# Changes to a minibinder against 5-formyltetrahydrofolate cyclo-ligase

The target is 5-formyltetrahydrofolate cyclo-ligase from Oxalobacteraceae.

Target sequence: MTGFSITRDFGSILAHDNPPQPAVAEDDKIILRRSLLALRSGIASEQRTQYDQSIGRQVADWWRTHPVSVLGVYWPIRHEPDLHAAYAALAAAGVQLALPVVTVPDAPLQFAAWAPGAPLVKDAFGVSIPAGTIVPLQPQALLIPCVGFTAAGIRLGYGGGYYDRTLAAAARPLAVGIAYSCTKADFAAAAHDVAMDAIVTENGIQ

Starting minibinder: PPLTEEELIARARRIFAGVFRQAEENGIPLSEEQIRRVFETVIREALRLMRGGHFDDDDDFDRLRRRFFR

Here is the predicted structure of the unmutated complex.
Amino acid sequence: MTGFSITRDFGSILAHDNPPQPAVAEDDKIILRRSLLALRSGIASEQRTQYDQSIGRQVADWWRTHPVSVLGVYWPIRHEPDLHAAYAALAAAGVQLALPVVTVPDAPLQFAAWAPGAPLVKDAFGVSIPAGTIVPLQPQALLIPCVGFTAAGIRLGYGGGYYDRTLAAAARPLAVGIAYSCTKADFAAAAHDVAMDAIVTENGIQ
Amino acid sequence: PPLTEEELIARARRIFAGVFRQAEENGIPLSEEQIRRVFETVIREALRLMRGGHFDDDDDFDRLRRRFFR
């Protein structure tokens, strides 16, 4: 398979023939979401490790200025930033960690206590949750993985709406979006989208 | 109503260009592998959304690829 070079063929599209585009409309978000997932999956493993370490340091720095005692975290899927080293450090500093659990379809997430290294099982939705008896916690802040994000801090997720519903509920936790900087995008906010209180990338807190 | 092939290609080009313009404006380096993965994804989505088409057809993929670059 020869003769095709993506950088050679795309130069005019990327550099000069393409003025700033309007925000991606709702009906195009499926293509955008899949494009950003593809972009994220293409990060080389050595670079991904360096990015994850930087994001982990930024999360720890954020916690020092927002010292919550209960932090909702996520189990990484689909090339999401892997923050397990940061989880271990936060737990060692006395932070109670919790993982999201879907208890009722299409309802706000519940959060279950979890210690780094504790066993997980898959629930009916394929989500990794703590094995055994679920111990519910009320996180004061959430680390929320983002497929994409806007300059205004609007999150693009996988489309299920679980975090959006969780953040719309009473007693809203602080929302810390986690993303690689390359997934920053310009898309229209839906009526019920909630801006993150912070977006953390490998380049810092946005 | 279903979008025409021309409309799907135009939407795909706008989304593709927007992703890379954002990276350029923010000084984020992207590798050739990242660019390739996004391009293939955008073309496959355009194929999937076309009236009655299949995105696994190699002839349709190559035809849309050529039109994408025109």
């Amino acid at each position: 398979m020869t003769g095709f070079s993506i950088t050679r063929d795309f130069g005019s599209i990327l550099a000069h023939d393409n003025p700033p585009q309007p925000a991606v409309a709702e009906d195009d978000k499926i293509i955008l979401r899949r494009s950003l997932l593809a972009l994220r999956s293409g990060i080389a493993s050595e670079q991904r490790t360096q990015y994850d370490q930087s994001i982990g340091r930024q999360v720890a720095d954020w916690w020092r200025t927002h010292p919550v005692s209960v932090l909702g975290v996520y189990w990484p899927i689909r090339h999401e930033p892997d923050l397990h080293a940061a989880y271990a450090a936060l737990a060692a500093a006395g932070v109670q960690l919790a993982l999201p659990v879907v208890t009722v379809p299409d309802a706000p997430l519940q959060f279950a206590a979890w210690a780094p290294g504790a066993p997980l099982v898959k629930d009916a939705f394929g989500v990794s949750i703590p094995a055994g008896t679920i111990v519910p916690l009320q996180p004061q802040a959430l680390l929320i993985p983002c497929v994409g994000f806007t300059a205004a801090g609007i999150r693009l997720g996988y489309g299920g709406g679980y975090y959006d519903r969780t953040l719309a509920a009473a007693a809203r936790p602080l929302a810390v979006g986690i993303a690689y900087s390359c997934t920053k995008a310009d898309f229209a906010a839906a009526a019920h989208d909630v801006a993150m209180d912070a977006i953390v990338t490998e380049n810092g807190i946005q | 109503p279903p979008l025409t092939e021309e409309e799907l290609i135009a939407r795909a080009r706008r989304i593709f260009a927007g992703v890379f313009r954002q990276a350029e404006e923010n000084g984020i380096p992207l590798s050739e592998e990242q660019i390739r993965r996004v391009f293939e994804t955008v073309i496959r989505e355009a194929l999937r959304l076309m009236r009655g088409g299949h995105f696994d057809d190699d002839d349709d993929f190559d035809r849309l690829r050529r039109r994408f670059f025109r």

All structures and effects on binding here come from prediction, so they are informed estimates rather than measurements.

## Ala17Gly and Gln22Glu

What happens when the binder's first helix takes both Ala17Gly and Gln22Glu?

The mutant is predicted to bind worse, so the starting sequence remains the working design. Ala17 only grazes the target's Ile13, and glycine makes no steady contact. Gln22 rests on the target's Ala185, while glutamate touches Lys184 as well. These contacts do not explain the decline, and neither change can be singled out.

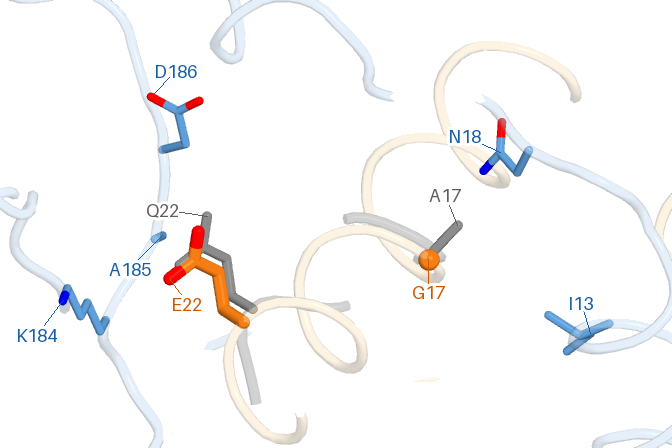
Gln22Glu and Ala17Gly near the target's Ile13, Asn18, Lys184 and Ala185, with old side chains gray, new ones orange and target residues blue. Throughout, dashed lines are the polar contacts of just the one model drawn; a bond that most other predictions lack is treated as absent in the text.

## Ile28Ser

How does Ile28Ser, in the loop after the binder's first helix, affect the design?

It is predicted to be strongly deleterious. Ile28 packs against the target's Ser181 and Cys182, whereas the serine mutant cannot be placed on the target with confidence. A small polar side chain probably fails to cover the surface that isoleucine fits.

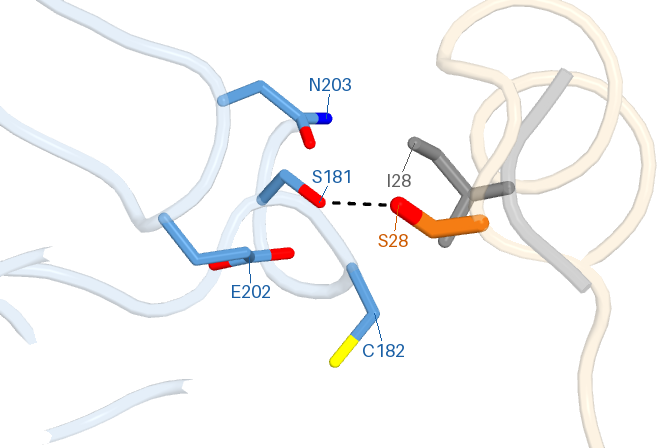
Ile28Ser beside the target's Ser181 and Cys182.

## Ala17Gly

What does Ala17Gly do by itself?

It is predicted to be neutral and is not kept. The faint touch on the target's Ile13 gives way to a backbone hydrogen bond with its Asn18. The earlier decline therefore seems to involve Glu22 or the pairing, rather than glycine alone.

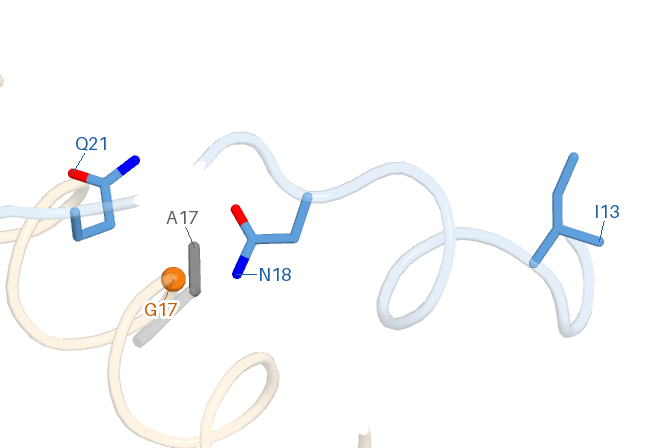
Ala17Gly with the target's Ile13, Asn18 and Gln21.

## Glu45Gln and Phe69Tyr

What follows from Glu45Gln in the binder's second helix and Phe69Tyr in its third?

This mutant is expected to be a much weaker binder. Gln45 still packs on the target's Ile31 and Arg34 and adds Ile30, but the salt bridge to Arg34 becomes a hydrogen bond. Phe69 lies against the target's Asp9, Phe10 and Ile13, of which tyrosine keeps only Asp9. The missing charge pair, the lost hydrophobic packing or both could be responsible.

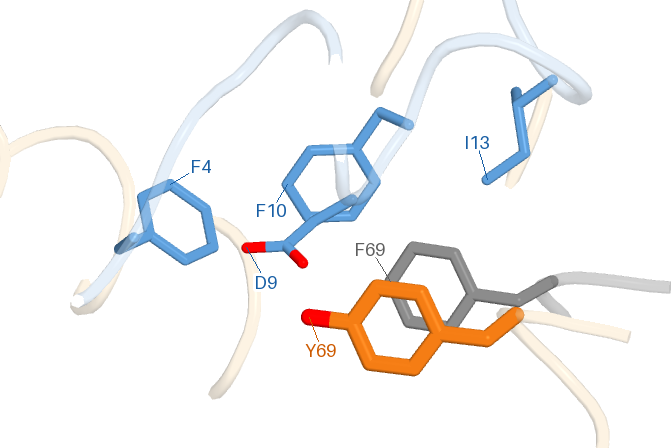
Phe69Tyr among the target's Phe4, Asp9, Phe10 and Ile13.

## Val19Glu

How does the design respond to Val19Glu in its first helix?

Predicted binding is far worse. Val19 sits against the target's Leu36, and with glutamate no reliable bound arrangement emerges. The likely reason is the cost of burying a charge against a hydrophobic stretch of target helix.

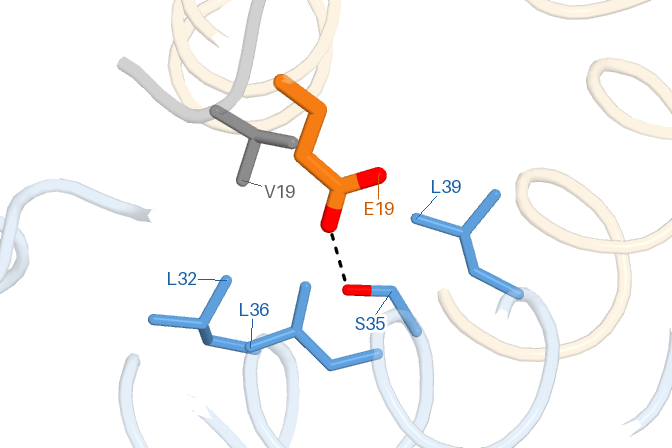
Val19Glu facing the target's Leu32, Leu36 and Leu39.

## Arg48Phe

What is the effect of Arg48Phe in the binder's second helix?

The mutant is predicted to bind about as well as the working design, which stays as it is. Arg48 lies close to the target's Arg34, another positive charge. Phenylalanine removes that pairing but finds no lasting contact. Any repulsion may be mild, since water can screen exposed charges.

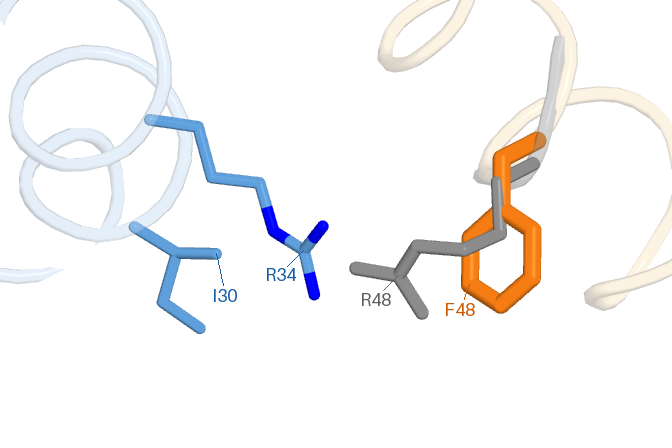
Arg48Phe near the target's Ile30 and Arg34.

## Asn26Glu

What about Asn26Glu, at the end of the binder's first helix?

This change is computed to be neither favorable nor unfavorable, and it is not adopted. Asn26 hydrogen-bonds to the target's Lys184, and glutamate packs on that lysine and forms a salt bridge. The extra attraction may be offset by the cost of drawing charged groups out of water.

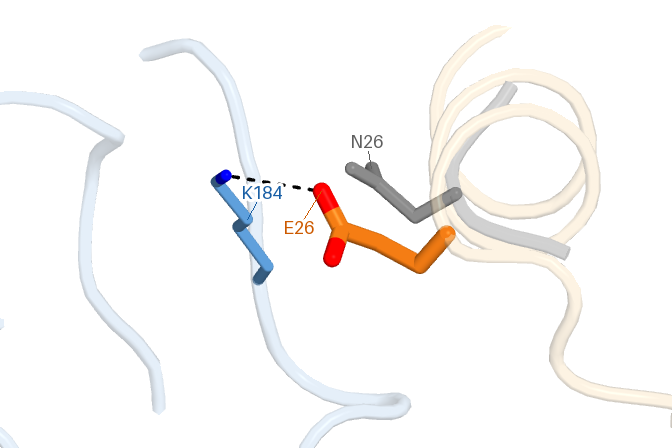
Asn26Glu next to the target's Lys184.

## Leu49Met

How does Leu49Met, in the binder's second helix, fare?

It is predicted to be beneficial, and the mutant becomes the working design. Leucine and methionine both pack on the target's Ile31, so no new partner explains the gain. Methionine's longer, more flexible side chain may settle against it more comfortably.

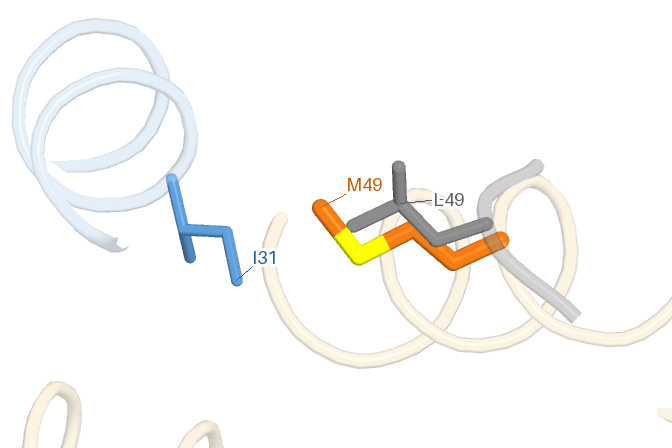
Leu49Met against the target's Ile31.

## Ile28Phe and Phe68Val

What comes of pairing Ile28Phe in the binder's loop with Phe68Val in its third helix?

The pair is computed to be highly unfavorable. In the working design, Ile28 meets the target's Ser181 and Cys182, and Phe68 meets its Ile13. The mutant has no trustworthy placement. A ring may be too bulky at position 28, or valine too short at 68, but the effects cannot be separated.

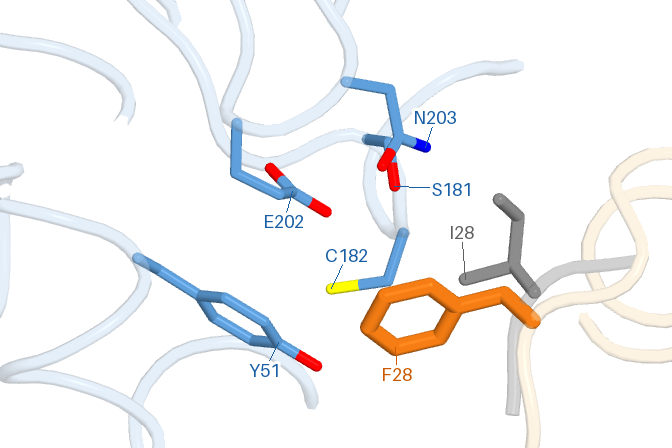
Ile28Phe with the target's Tyr51, Ser181 and Cys182.

## Phe16Ala and Gln22Glu

What happens when Phe16Ala accompanies Gln22Glu in the binder's first helix?

The mutant is expected to be a stronger binder, and both changes join Met49 in the working design. Phe16 packs on the target's Phe10 and Ile13, while alanine has no steady contact. Glu22 again touches the target's Lys184 in addition to Ala185.

Elsewhere, the binder's Val19, Phe20 and Val42 pick up contacts with the target's Leu36, Ile13 and Ile31, respectively. Removing the ring may let neighboring side chains settle closer. Glu22 also appeared in a mutant predicted to bind worse, so its effect may depend on context, and neither change here can take the credit alone.

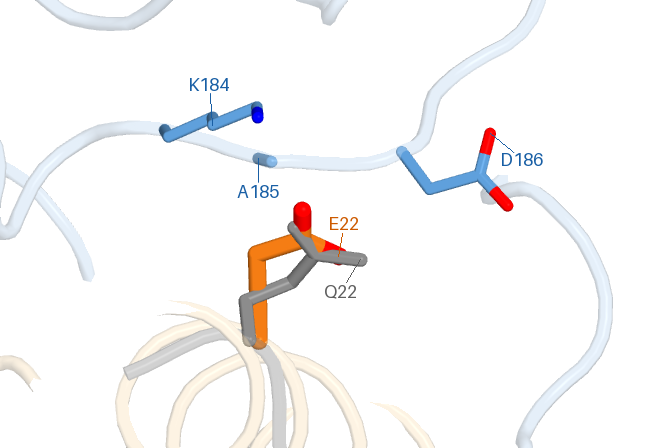
Gln22Glu beside the target's Lys184, Ala185 and Asp186.

## Leu30Ser and Phe39Leu

How do Leu30Ser in the binder's loop and Phe39Leu in its second helix play out?

Together they are predicted to be very deleterious. Leu30 packs on the target's Leu39, which serine hardly reaches. The binder's Phe39 rests on the target's Phe10 and Ile13, but leucine meets Ile6 instead. The binder's Phe20 also loses Ile13, and its Asn26 loses the hydrogen bond to Lys184. Thinner hydrophobic packing at either changed site could account for the result.

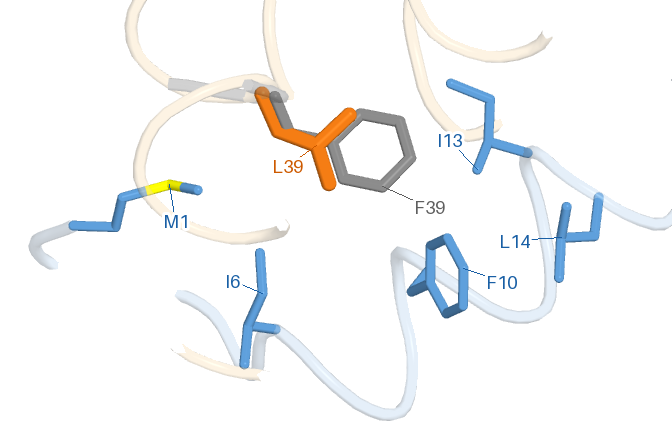
Phe39Leu among the target's Ile6, Phe10, Ile13 and Leu14.

## Arg14Leu and Glu22Ser

What do Arg14Leu and Glu22Ser, both in the binder's first helix, do?

The mutant is predicted to bind worse. Leu14 preserves arginine's packing on the target's Gln21 but cannot form its salt bridge to Asp28. Ser22 trades packing on the target's Lys184 and Ala185 for a hydrogen bond to the Lys184 backbone. Either loss may matter.

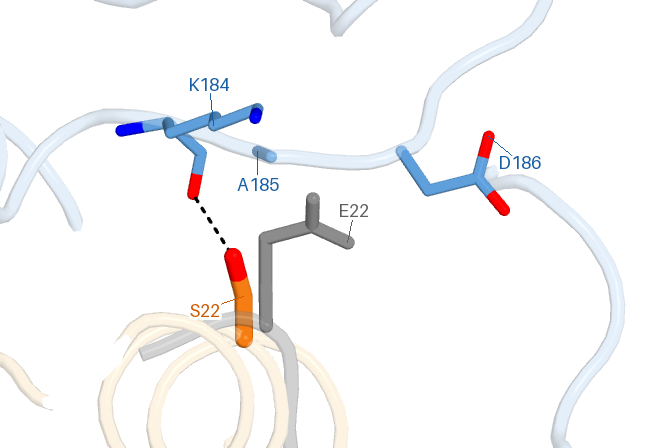
Glu22Ser by the target's Lys184 and Ala185.

## Arg21Pro

Where does Arg21Pro, within the binder's first helix, leave the design?

A far weaker binder is expected. Arg21 hydrogen-bonds to the backbone of the target's Asn18 and packs on Asn18 and Pro20. The proline mutant yields no dependable complex. Proline cannot donate that hydrogen bond, and it may also distort the helix.

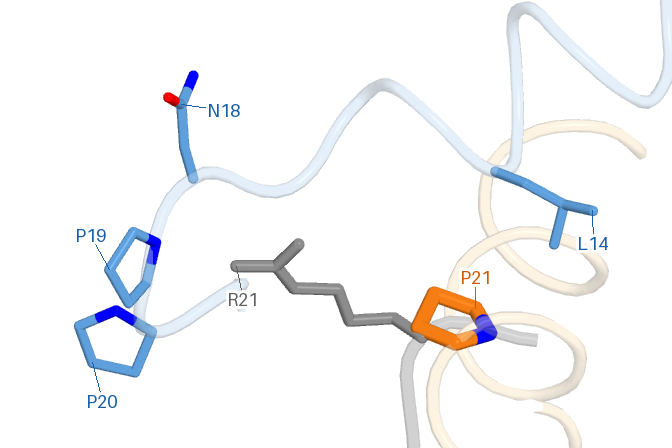
Arg21Pro near the target's Asn18, Pro19 and Pro20.

## Leu30Tyr and Val38Ala

What results from Leu30Tyr in the binder's loop with Val38Ala in its second helix?

The combination is computed to be strongly unfavorable. Leu30 and Val38 both press on the target's Leu39, and the mutant's position on the target is uncertain. Tyrosine may crowd the site, or alanine may leave a gap. Together with the Ser30 mutant, this suggests a need for well-fitted aliphatic side chains, although neither mutant isolates position 30.

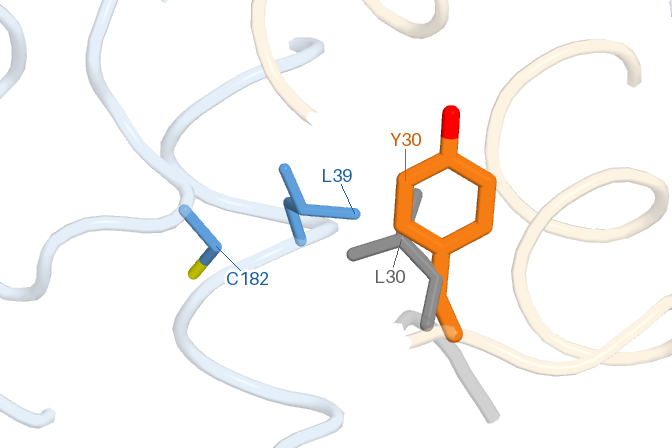
Leu30Tyr, laid onto the working design's pose, with the target's Leu39 and Cys182.

## Thr41Ala

What difference does Thr41Ala make in the binder's second helix?

Predicted binding is essentially unchanged, and threonine stays. Both side chains pack on the target's Arg34, while some contacts elsewhere come and go. Threonine's hydroxyl and extra bulk appear to add little.

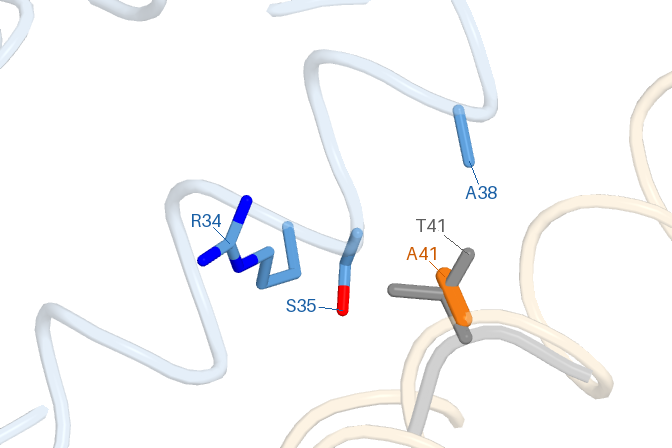
Thr41Ala with the target's Arg34, Ser35 and Ala38.

## Arg21Glu and Phe68Ala

How does the binder fare with Arg21Glu in its first helix and Phe68Ala in its third?

It is predicted to bind much worse. Arg21 engages the target's Asn18 and Pro20, and Phe68 covers its Ile13, but the mutant has no convincing bound structure. Glutamate cannot replace arginine as a hydrogen-bond donor, and alanine lacks the ring's reach. Both ideas fit the earlier mutants at these positions, though the blame cannot be divided.

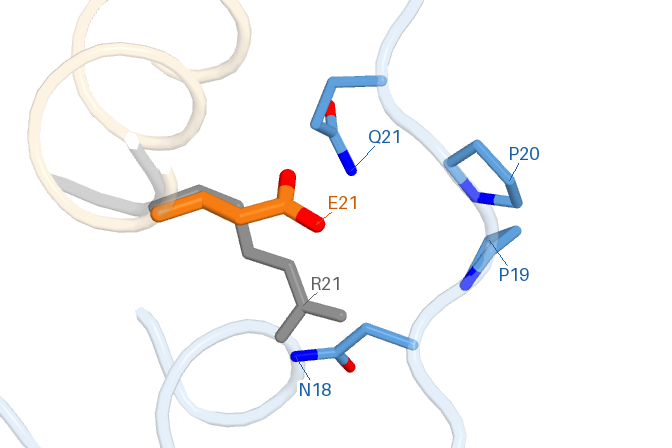
Arg21Glu facing the target's Asn18, Pro20 and Gln21.

## The resulting design

Which design comes out best?

It is the working design carrying Phe16Ala, Gln22Glu and Leu49Met. It is predicted to bind far better than the start, and its interface is modelled with confidence.

Final sequence: PPLTEEELIARARRIAAGVFREAEENGIPLSEEQIRRVFETVIREALRMMRGGHFDDDDDFDRLRRRFFR

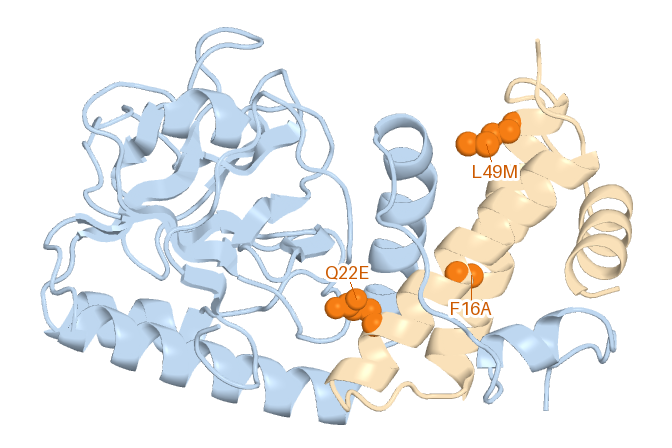
The whole final complex, with the target pale blue, the binder pale orange and side chains that differ from the start as orange spheres.

## What the target wants

What do the predictions favor in a binder?

They favor closely fitted hydrophobic side chains. The binder's Ile15, Val42 and Met49 cover the target's Ile31, with methionine preferred over leucine at 49. Its Val19, Leu30 and Val38 gather around the target's Leu39, with Val19 also on Leu36, and its Ile28 fits against Ser181 and Cys182. The binder's rings at 20, 39, 68 and 69 cover the target's patch of Phe10, Ile13 and Leu14. More bulk is not always preferred, since Ala16 is favored alongside Glu22.

Among polar contacts, the predictions support keeping the binder's Arg21 to donate a hydrogen bond to the target's Asn18 backbone. Its Arg14 and Glu45, which pair with the target's Asp28 and Arg34, also seem worth keeping, though each is tested only with another change. Binder positions 17, 26, 41 and 48 tolerate the single changes tried, with no predicted gain from adding a salt bridge at 26 or removing a like charge at 48.

The clearest things to avoid in the binder are a buried charge at 19, a small polar side chain at 28 and proline at 21. Paired changes also caution against shrinking positions 30, 38, 39 or 68, placing rings at 28 or 30, and adding a hydroxyl at 69.